Side-chain requirements for a nanobody against a NUDIX hydrolase

The surface covered by the binder, on a NUDIX hydrolase from Pseudomonadota, combines strands, helical segments and loops, with acidic, basic and hydrophobic side chains close together. All structures and effects on binding described here are computed from models of the complex, and none is measured.

Target sequence: MHYQNPRNVVGVLPVLDDRILLCRRAIEPRYDKWTLPAGFMELGETTAQGAMRETQEEAGAQIELGPLYTVIDVPHAEQVHFFYLAKVLSEELYPGPESLEAAFFHLDDIPWTELAFRTIVTTLEHYIADLKTGVFPVHHYDIPVPFPKH

Starting nanobody: QVQLQESGGGLVQAGGSLRLSCTASGRTDGIKSMGWFRQAPGKEREFVATVLWRRGRTDYADSVKGRFTISRDNAKNTVYLQMNSLKPEDTAVYYCAAVVLFGSSSGNPDRYWGQGTQVTVSS

Predicted complex (target, then binder):
């Protein structure tokens, strides 16, 4: 008998001044919806290495990786999500085959209703709140099961 | 690595106005927001107002909405707090704050404080 483990999703919140980088998905699930650059961690890499790799693959963005920012338990999807803050170094973007588009959004222009996943929504909500307080802790939490379940 | 200097505090009668200013110097390229906090004697420091640096999105504590206005001059690295209709309850030391992300000397987020300026509202 072998154990089945939850999968690790690794990604970044890429920041350029008062803008953030989003990718429009070219794949299922949630085709055509906006997400942060992220994907499954591969064997032999750290979460930081995977986050950097996914950003290059999905957006072709030049970044400097910052600190770990959100760690999100998603039990119903059998996943744990890790997002790093990252500094964008250039406006040049080269979206990969899994992205229809990559674009910068001002914080006031974030397409909240078109975000692909609850993990993206909550990460962005924390970021905007932390800009107000000036404190950016590692946020560790789970995604609540929607109510009612039936 | 960011220094903040407040000015404009003082004594004013209830109903009066004051304008605070705060100038940032040093490594300012990473500033994401600037704002004001205040601390009355015997109380914890509380949020007053903030402005995002590039587009100027503002937010205010409920206790000051409609009376205080925050604004900025990016060319001067300066933020202002216009305080109107002042009340004795507004008496506090007002601290300028700057939120820095991805500044040149650190990859970690930091919050910087000024020395504070006293505002006293007499009844």
């Amino acid at each position: 008998m072998h154990y089945q483990n939850p999968r690790n999703v690794v990604g970044v919140l890429p920041v350029l001044d008062d803008r953030i980088l989003l990718c429009r998905r070219a794949i299922e699930p949630r085709y055509d919806k906006w997400t942060l650059p992220a994907g499954f961690m591969e064997l032999g890499e750290t979460t930081a290495q995977g986050a950097m790799r996914e950003t290059q693959e999905e957006a072709g963005a030049q970044i400097e990786l910052g600190p770990l920012y959100t760690v999100i338990d998603v039990p119903h999807a059998e996943q744990v999500h890790f997002f790093y803050l990252a500094k964008v170094l250039s406006e040049e973007l080269y979206p990969g085959p899994e992205s229809l588009e990559a674009a910068f959004f001002h914080l006031d222009d974030i397409p909240w209703t078109e975000l692909a996943f609850r993990t993206i929504v909550t990460t962005l909500e924390h970021y905007i709140a932390d800009l107000k307080t000036g404190v950016f802790p590692v946020h560790h939490y789970d995604i609540p099961v929607p109510f009612p379940k039936h | 690595q960011v220094q903040l200097q407040e000015s404009g505090g003082g004594l004013v009668q209830a109903g009066g106005s004051l304008r605070l200013s705060c100038t940032a110097s040093g490594r300012t390229d990473g500033i994401k927001s600037m704002g004001w906090f205040r601390q009355a004697p015997g109380k914890e420091r509380e949020f007053v107002a903030t402005v995002l640096w590039r587009r100027g999105r503002t937010d205010y504590a409920d206790s000051v909405k409609g009376r205080f206005t925050i604004s900025r001059d990016n060319a001067k690295n300066t933020v202002y707090l216009q305080m109107n209709s002042l009340k004795p309850e507004d008496t506090a030391v007002y601290y300028c704050a700057a939120v820095v992300l991805f500044g040149s000397s650190s990859g970690n987020p930091d919050r910087y404080w000024g020395q504070g300026t006293q505002v006293t509202v007499s009844s």

Numbering is sequential along each chain, not by an antibody scheme. Mutations always belong to the binder, and each step is compared with the baseline, the best design so far.

1. The first step is p.Arg54Lys + p.Arg55Ser, in CDR2. Arg54 packs against target Asp17 and Asp18, pairing with Asp17, while Arg55 hydrogen-bonds to target His106 and pairs with Asp109. Predicted binding afterwards is much stronger, and this becomes the baseline. Lys54 rests on Asp17, Ser55 hydrogen-bonds to Asp18 through backbone and side chain, and binder Lys32 now engages both aspartates. The small serine may let CDR2 settle against this acidic loop, although neither mutation is isolated.

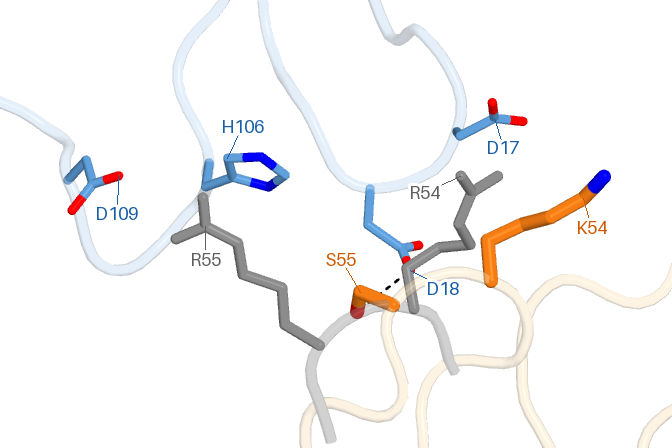
p.Arg54Lys + p.Arg55Ser near target Asp17, Asp18, His106 and Asp109, with old side chains gray, new ones orange and target residues blue. Each close-up shows one of several predicted models, with close polar atoms joined by dashes; some don't hold up in repeat predictions, and the text doesn't count them.

2. In p.Lys32Thr + p.Val99Ile, the outgoing CDR1 lysine contacts target Asp17, Asp18 and Leu131, and the CDR3 valine lies against target Gly134. The pair is expected to raise affinity and is carried forward. Thr32 only grazes Leu131, while Ile99 still covers Gly134. The contacts do not explain the gain, which comes despite a lost salt bridge.

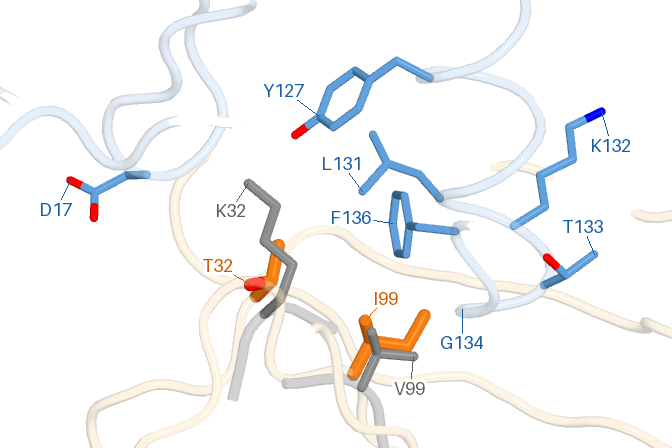
p.Lys32Thr + p.Val99Ile near target Asp17, Leu131 and Gly134.

3. The reversions p.Lys54Arg + p.Ile99Val alter the residues on target Asp17 and Gly134. They give a roughly equivalent binder in prediction, so the baseline stands. Arg54 regains its salt bridge and Val99 keeps the glycine contact. Both positions appear to accept these conservative exchanges, unless opposing effects cancel.

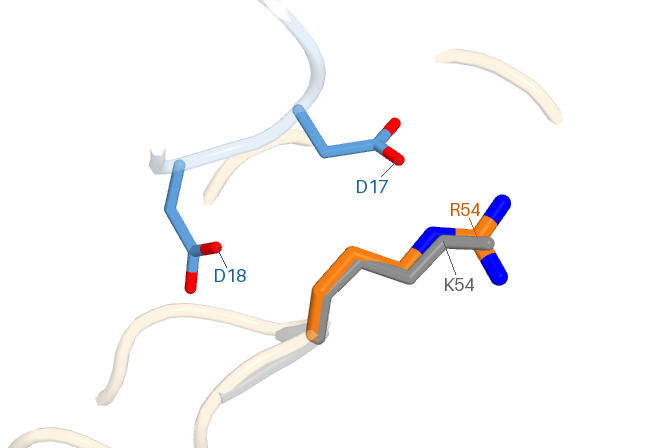
p.Lys54Arg beside target Asp17 and Asp18.

4. The next step, p.Ser33Arg + p.Phe102Leu, replaces a serine that brushes target Leu131 and a CDR3 ring packed against target Val15, Leu85, Ala86 and Lys87. Predicted affinity falls sharply, and no reliable binding arrangement emerges. Leucine may cover that largely nonpolar strand surface poorly, or arginine may crowd the helix.

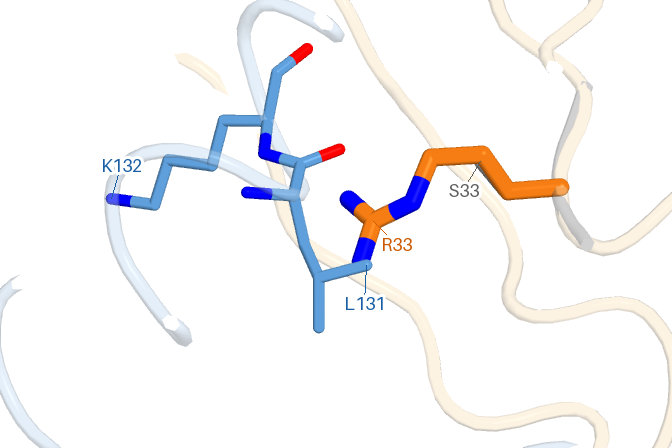
p.Ser33Arg laid onto the baseline pose, near target Leu131 and Lys132.

5. With p.Ile99Ala + p.Phe102Val, the side chains on target Gly134 and the strand surface both shrink. Modelled binding worsens greatly, and the complex cannot be placed with confidence. Loss of hydrophobic bulk in CDR3 is a plausible cause, at either position.

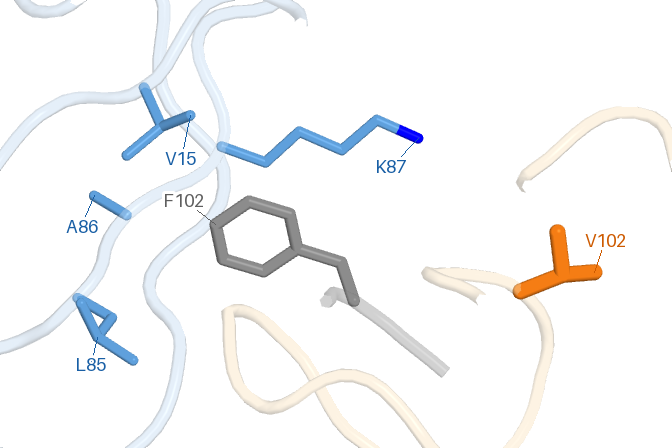
p.Phe102Val laid onto the baseline pose, near target Val15, Leu85, Ala86 and Lys87.

6. In p.Leu52Ile + p.Asp59Ser, the CDR2 leucine initially touches target Asp18, Leu107 and Leu131, and the aspartate pairs with target Lys132. Predicted binding is weaker. Ile52 retains only Asp18, Ser59 touches Lys132 without a salt bridge, and binder Ser55 loses its backbone hydrogen bond. Both the earlier branching of isoleucine and the missing charge could contribute.

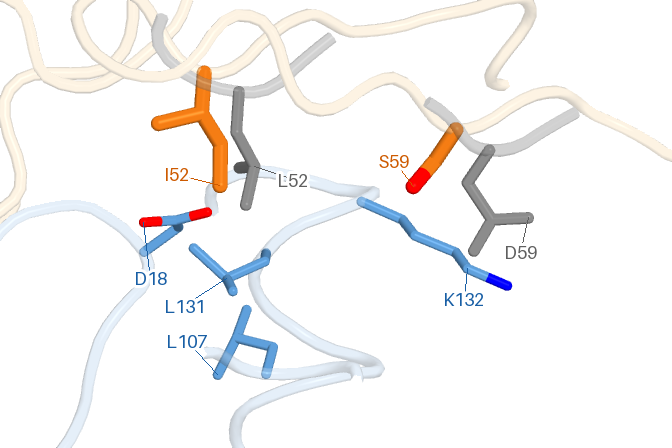
p.Leu52Ile + p.Asp59Ser near target Asp18, Leu107, Leu131 and Lys132.

7. The pair p.Phe102Met + p.Arg111Lys changes the ring on the strands and a CDR3 arginine that hydrogen-bonds to the backbone of target Thr133 and packs against Gly134. It is expected to lower affinity substantially. Lys111 preserves both interactions, whereas Met102 trades Val15 and Leu85 for target Gly66. A flexible thioether probably substitutes poorly for the flat ring.

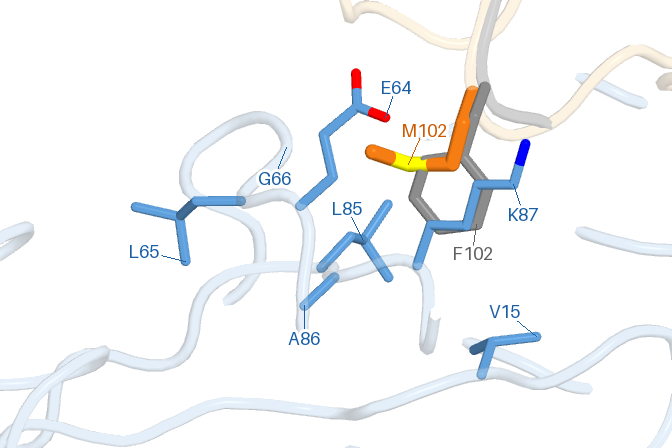
p.Phe102Met near target Val15, Gly66, Leu85, Ala86 and Lys87.

8. In p.Thr32Met + p.Lys54Tyr, larger residues replace the threonine grazing target Leu131 and the lysine on target Asp17. The result is a much poorer predicted binder. Both newcomers touch Asp17, and Tyr54 also reaches Asp18, but binder Leu52, Arg57 and Arg111 each lose packing. Uncharged bulk against the acidic loop may displace neighbouring contacts.

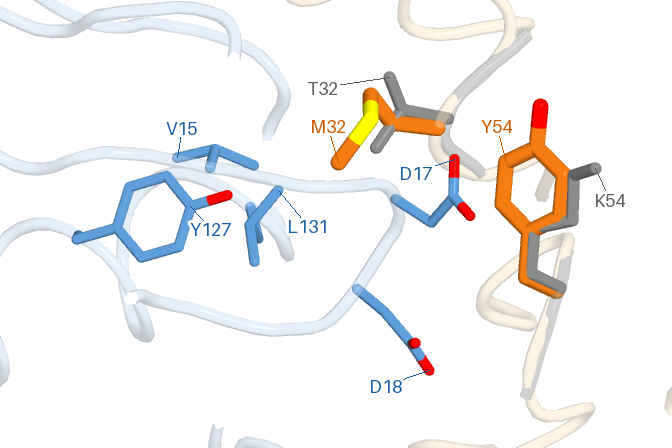
p.Thr32Met + p.Lys54Tyr near target Asp17, Asp18 and Leu131.

9. The step p.Phe102Glu + p.Pro109Asn removes the ring from the strands and a CDR3 proline from target Pro67 and Phe136. Computed affinity drops steeply, leaving no dependable model of the complex. Both mutations bring polar groups to mostly nonpolar surfaces, where shedding water is likely to be costly.

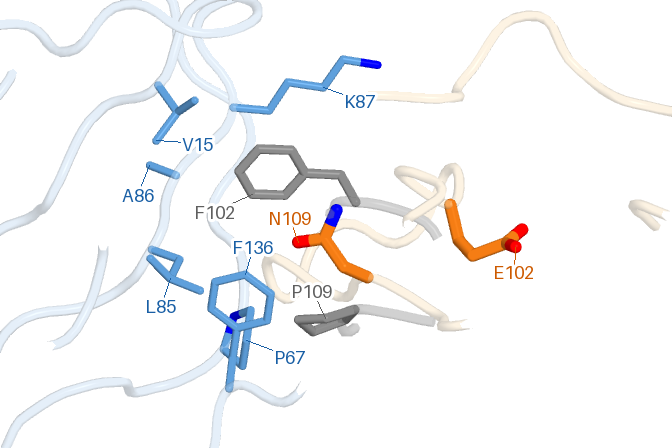
p.Phe102Glu + p.Pro109Asn laid onto the baseline pose, near target Val15, Pro67, Leu85 and Phe136.

10. In p.Arg57Tyr + p.Asp110Tyr, the CDR2 arginine lies against target Leu107 and pairs with target Asp108, while the CDR3 aspartate has no stable target contact. Predicted binding worsens. Tyr57 touches only Asp108, without charge pairing, and Tyr110 finds no steady partner. The lost arginine interactions are the likelier explanation.

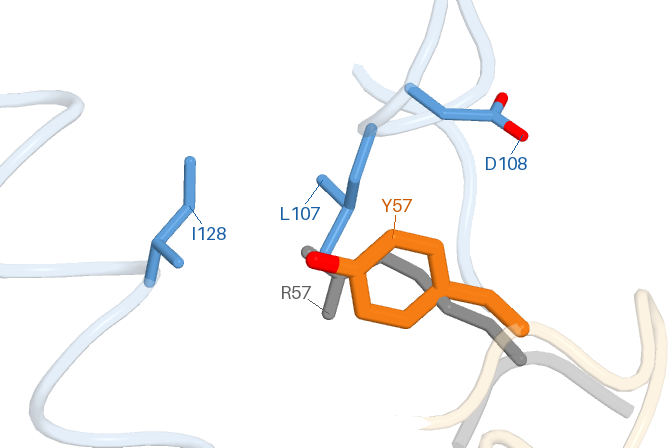
p.Arg57Tyr near target Leu107, Asp108 and Ile128.

11. Charges enter with p.Thr32Asp + p.Ile99Arg, replacing residues that graze target Leu131 and cover target Gly134. Modelled binding is far weaker. Asp32 has no lasting contact, Arg99 extends to target Phe136, and binder Ser55 shifts its hydrogen bonds from Asp18 to Asp17. The acidic loop may repel Asp32, and the nonpolar surroundings may disfavour Arg99.

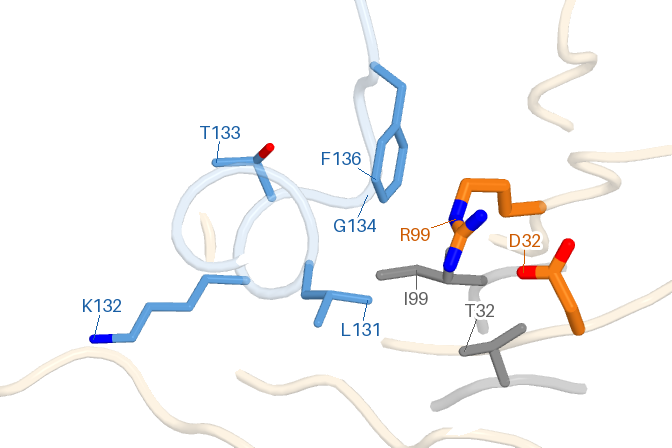
p.Thr32Asp + p.Ile99Arg near target Leu131, Gly134 and Phe136.

12. The pair p.Asp59Glu + p.Pro109Lys alters the partner of target Lys132 and the proline on target Pro67 and Phe136. It is expected to reduce affinity greatly. Glu59 touches Lys132 without a salt bridge, and Lys109 makes no steady contact. Losing the compact, rigid proline may also unsettle CDR3, since binder Leu101 moves from target Val15 to Leu85.

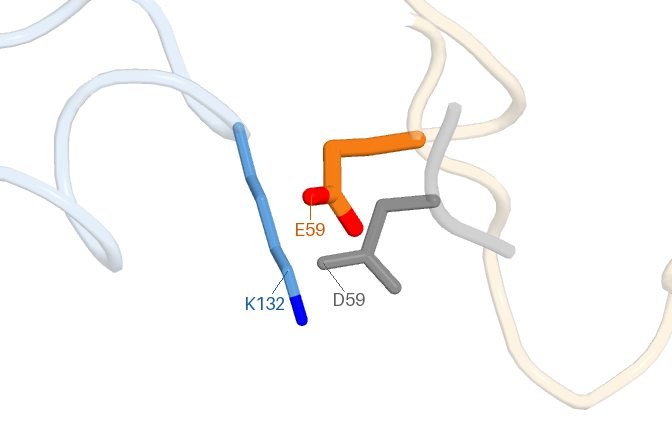
p.Asp59Glu beside target Lys132.

13. In p.Arg57Asp + p.Leu101Gln, the residues replaced are the partner of target Asp108 and a CDR3 leucine packed among target Val15, Tyr127 and Phe136. The variant is predicted to be a far poorer binder, with no well-defined placement. Like-charge repulsion at Asp108 and an amide in a hydrophobic site are both credible causes.

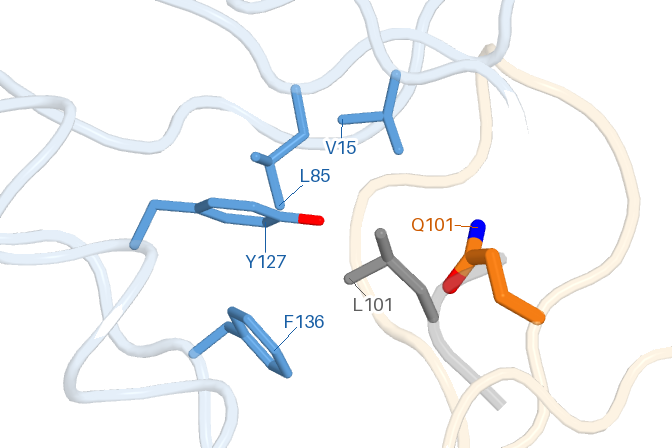
p.Leu101Gln laid onto the baseline pose, near target Val15, Leu85, Tyr127 and Phe136.

14. With p.Ser33Arg + p.Leu52Phe, two residues beside target Leu131 grow, including the leucine that also meets target Asp18 and Leu107. Predicted affinity falls markedly. Arg33 hydrogen-bonds to the Leu131 backbone, but Phe52 exchanges Leu107 for Asp17, and framework Phe47 leaves target Lys132. The added bulk seems to shift the binder. Arg33 also features in step 4, so that loss cannot be assigned to Leu102 alone.

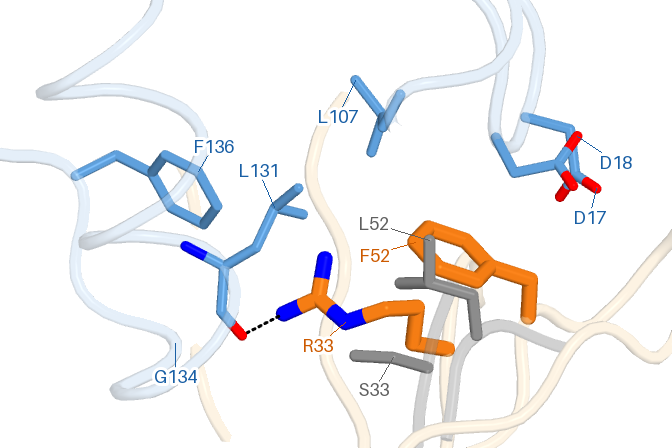
p.Ser33Arg + p.Leu52Phe near target Asp17, Asp18, Leu107 and Leu131.

15. The step p.Asn108Arg + p.Arg111Lys changes a CDR3 asparagine skimming target Pro67 and the arginine on target Thr133 and Gly134. Computed binding holds, and the baseline is retained. Arg108 remains peripheral, and Lys111 keeps the backbone hydrogen bond and packing. This tolerance of lysine points to Met102 as the main liability in step 7.

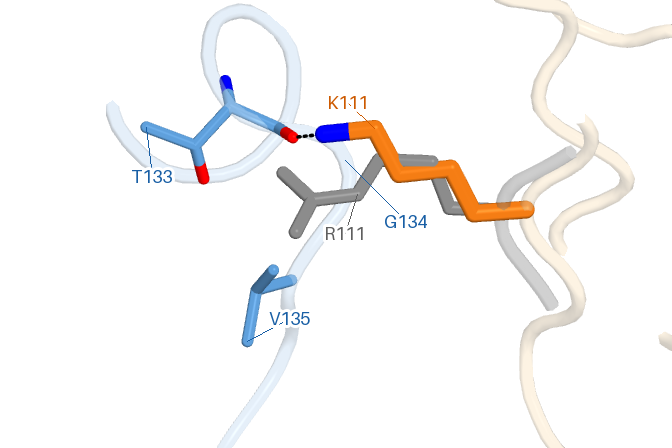
p.Arg111Lys near target Thr133, Gly134 and Val135.

16. In p.Lys54Arg + p.Arg111Ser, the original residues contact target Asp17 and the Thr133–Gly134 segment, respectively. Predicted binding is much weaker, and the binder's position is uncertain. Since Arg54 is tolerated in step 3, serine is the likelier cause, probably being too short to reach the Thr133 backbone.

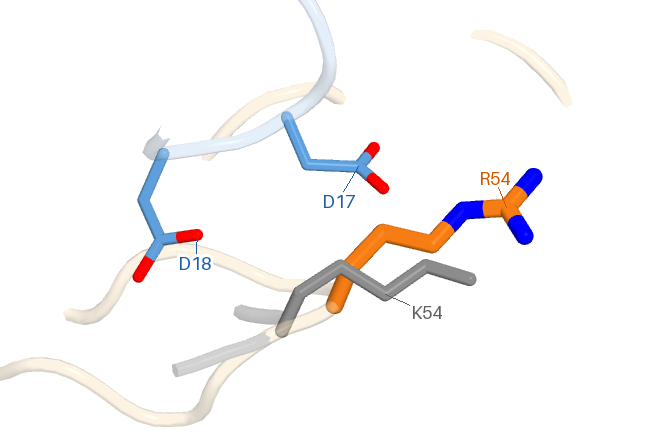
p.Lys54Arg beside target Asp17 and Asp18.

17. The pair p.Ser55Arg + p.Asp59Glu replaces the serine bonded to target Asp18 and the aspartate paired with target Lys132. It is expected to lower affinity. Glu59 keeps the salt bridge this time, while Arg55 reaches target His106 but forfeits the hydrogen bonds to Asp18. Together with step 1, this suggests that serine suits the acidic loop better.

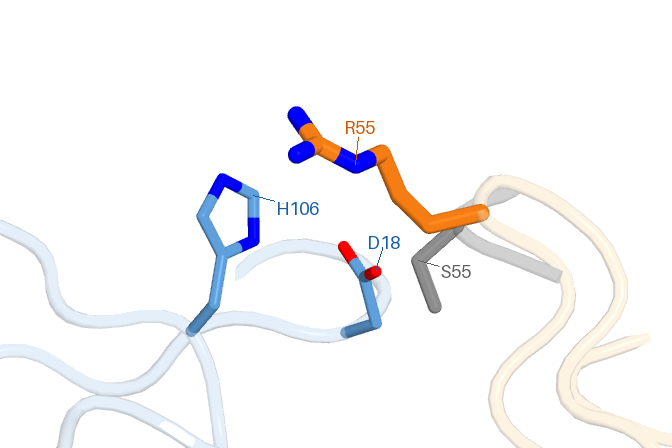
p.Ser55Arg near target Asp18 and His106.

18. In p.Leu101Tyr + p.Asn108His, the leucine sits among target Val15, Tyr127 and Phe136, and the asparagine skims target Pro67. The prediction is a much poorer binder that adopts no convincing pose. Position 108 accepts arginine in step 15, so the more probable difficulty is a tyrosine too large or polar for the leucine's site.

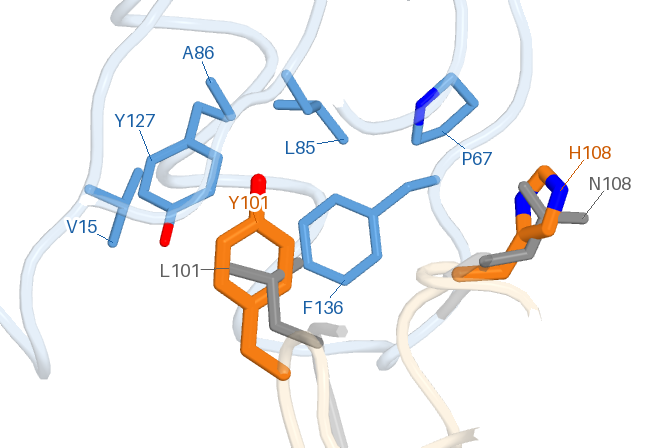
p.Leu101Tyr + p.Asn108His laid onto the baseline pose, near target Val15, Pro67, Tyr127 and Phe136.

The best design overall is that of step 2, carrying p.Lys32Thr + p.Arg54Lys + p.Arg55Ser + p.Val99Ile. It has a confidently modelled interface and is predicted to bind far better than the starting nanobody.

Final sequence: QVQLQESGGGLVQAGGSLRLSCTASGRTDGITSMGWFRQAPGKEREFVATVLWKSGRTDYADSVKGRFTISRDNAKNTVYLQMNSLKPEDTAVYYCAAIVLFGSSSGNPDRYWGQGTQVTVSS

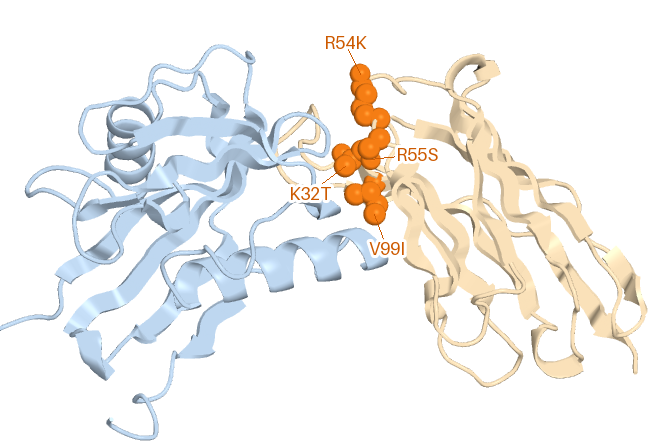
The final complex, with the target pale blue, the binder pale orange and side chains differing from the start as orange spheres.

The predictions favour a hydrophobic CDR3: Phe102 on target Val15 and Leu85–Lys87, Leu101 among Val15, Tyr127 and Phe136, Pro109 on Pro67 and Phe136, and isoleucine or valine at binder position 99 over Gly134. Position 111 appears to need arginine or lysine to reach the target's Thr133 backbone. In CDR2, they favour Leu52 between target Leu107 and Leu131, a basic residue at 54 beside Asp17, Ser55 bonded to Asp18, Arg57 paired with Asp108 and Asp59 paired with Lys132. Because mutations are tested in pairs, these individual preferences remain inferences. On that evidence, designs should avoid bulk at binder positions 32, 33, 52 and 55, acidic residues facing the target's aspartates, polar groups at the hydrophobic CDR3 contacts, and loss of the ring at 102.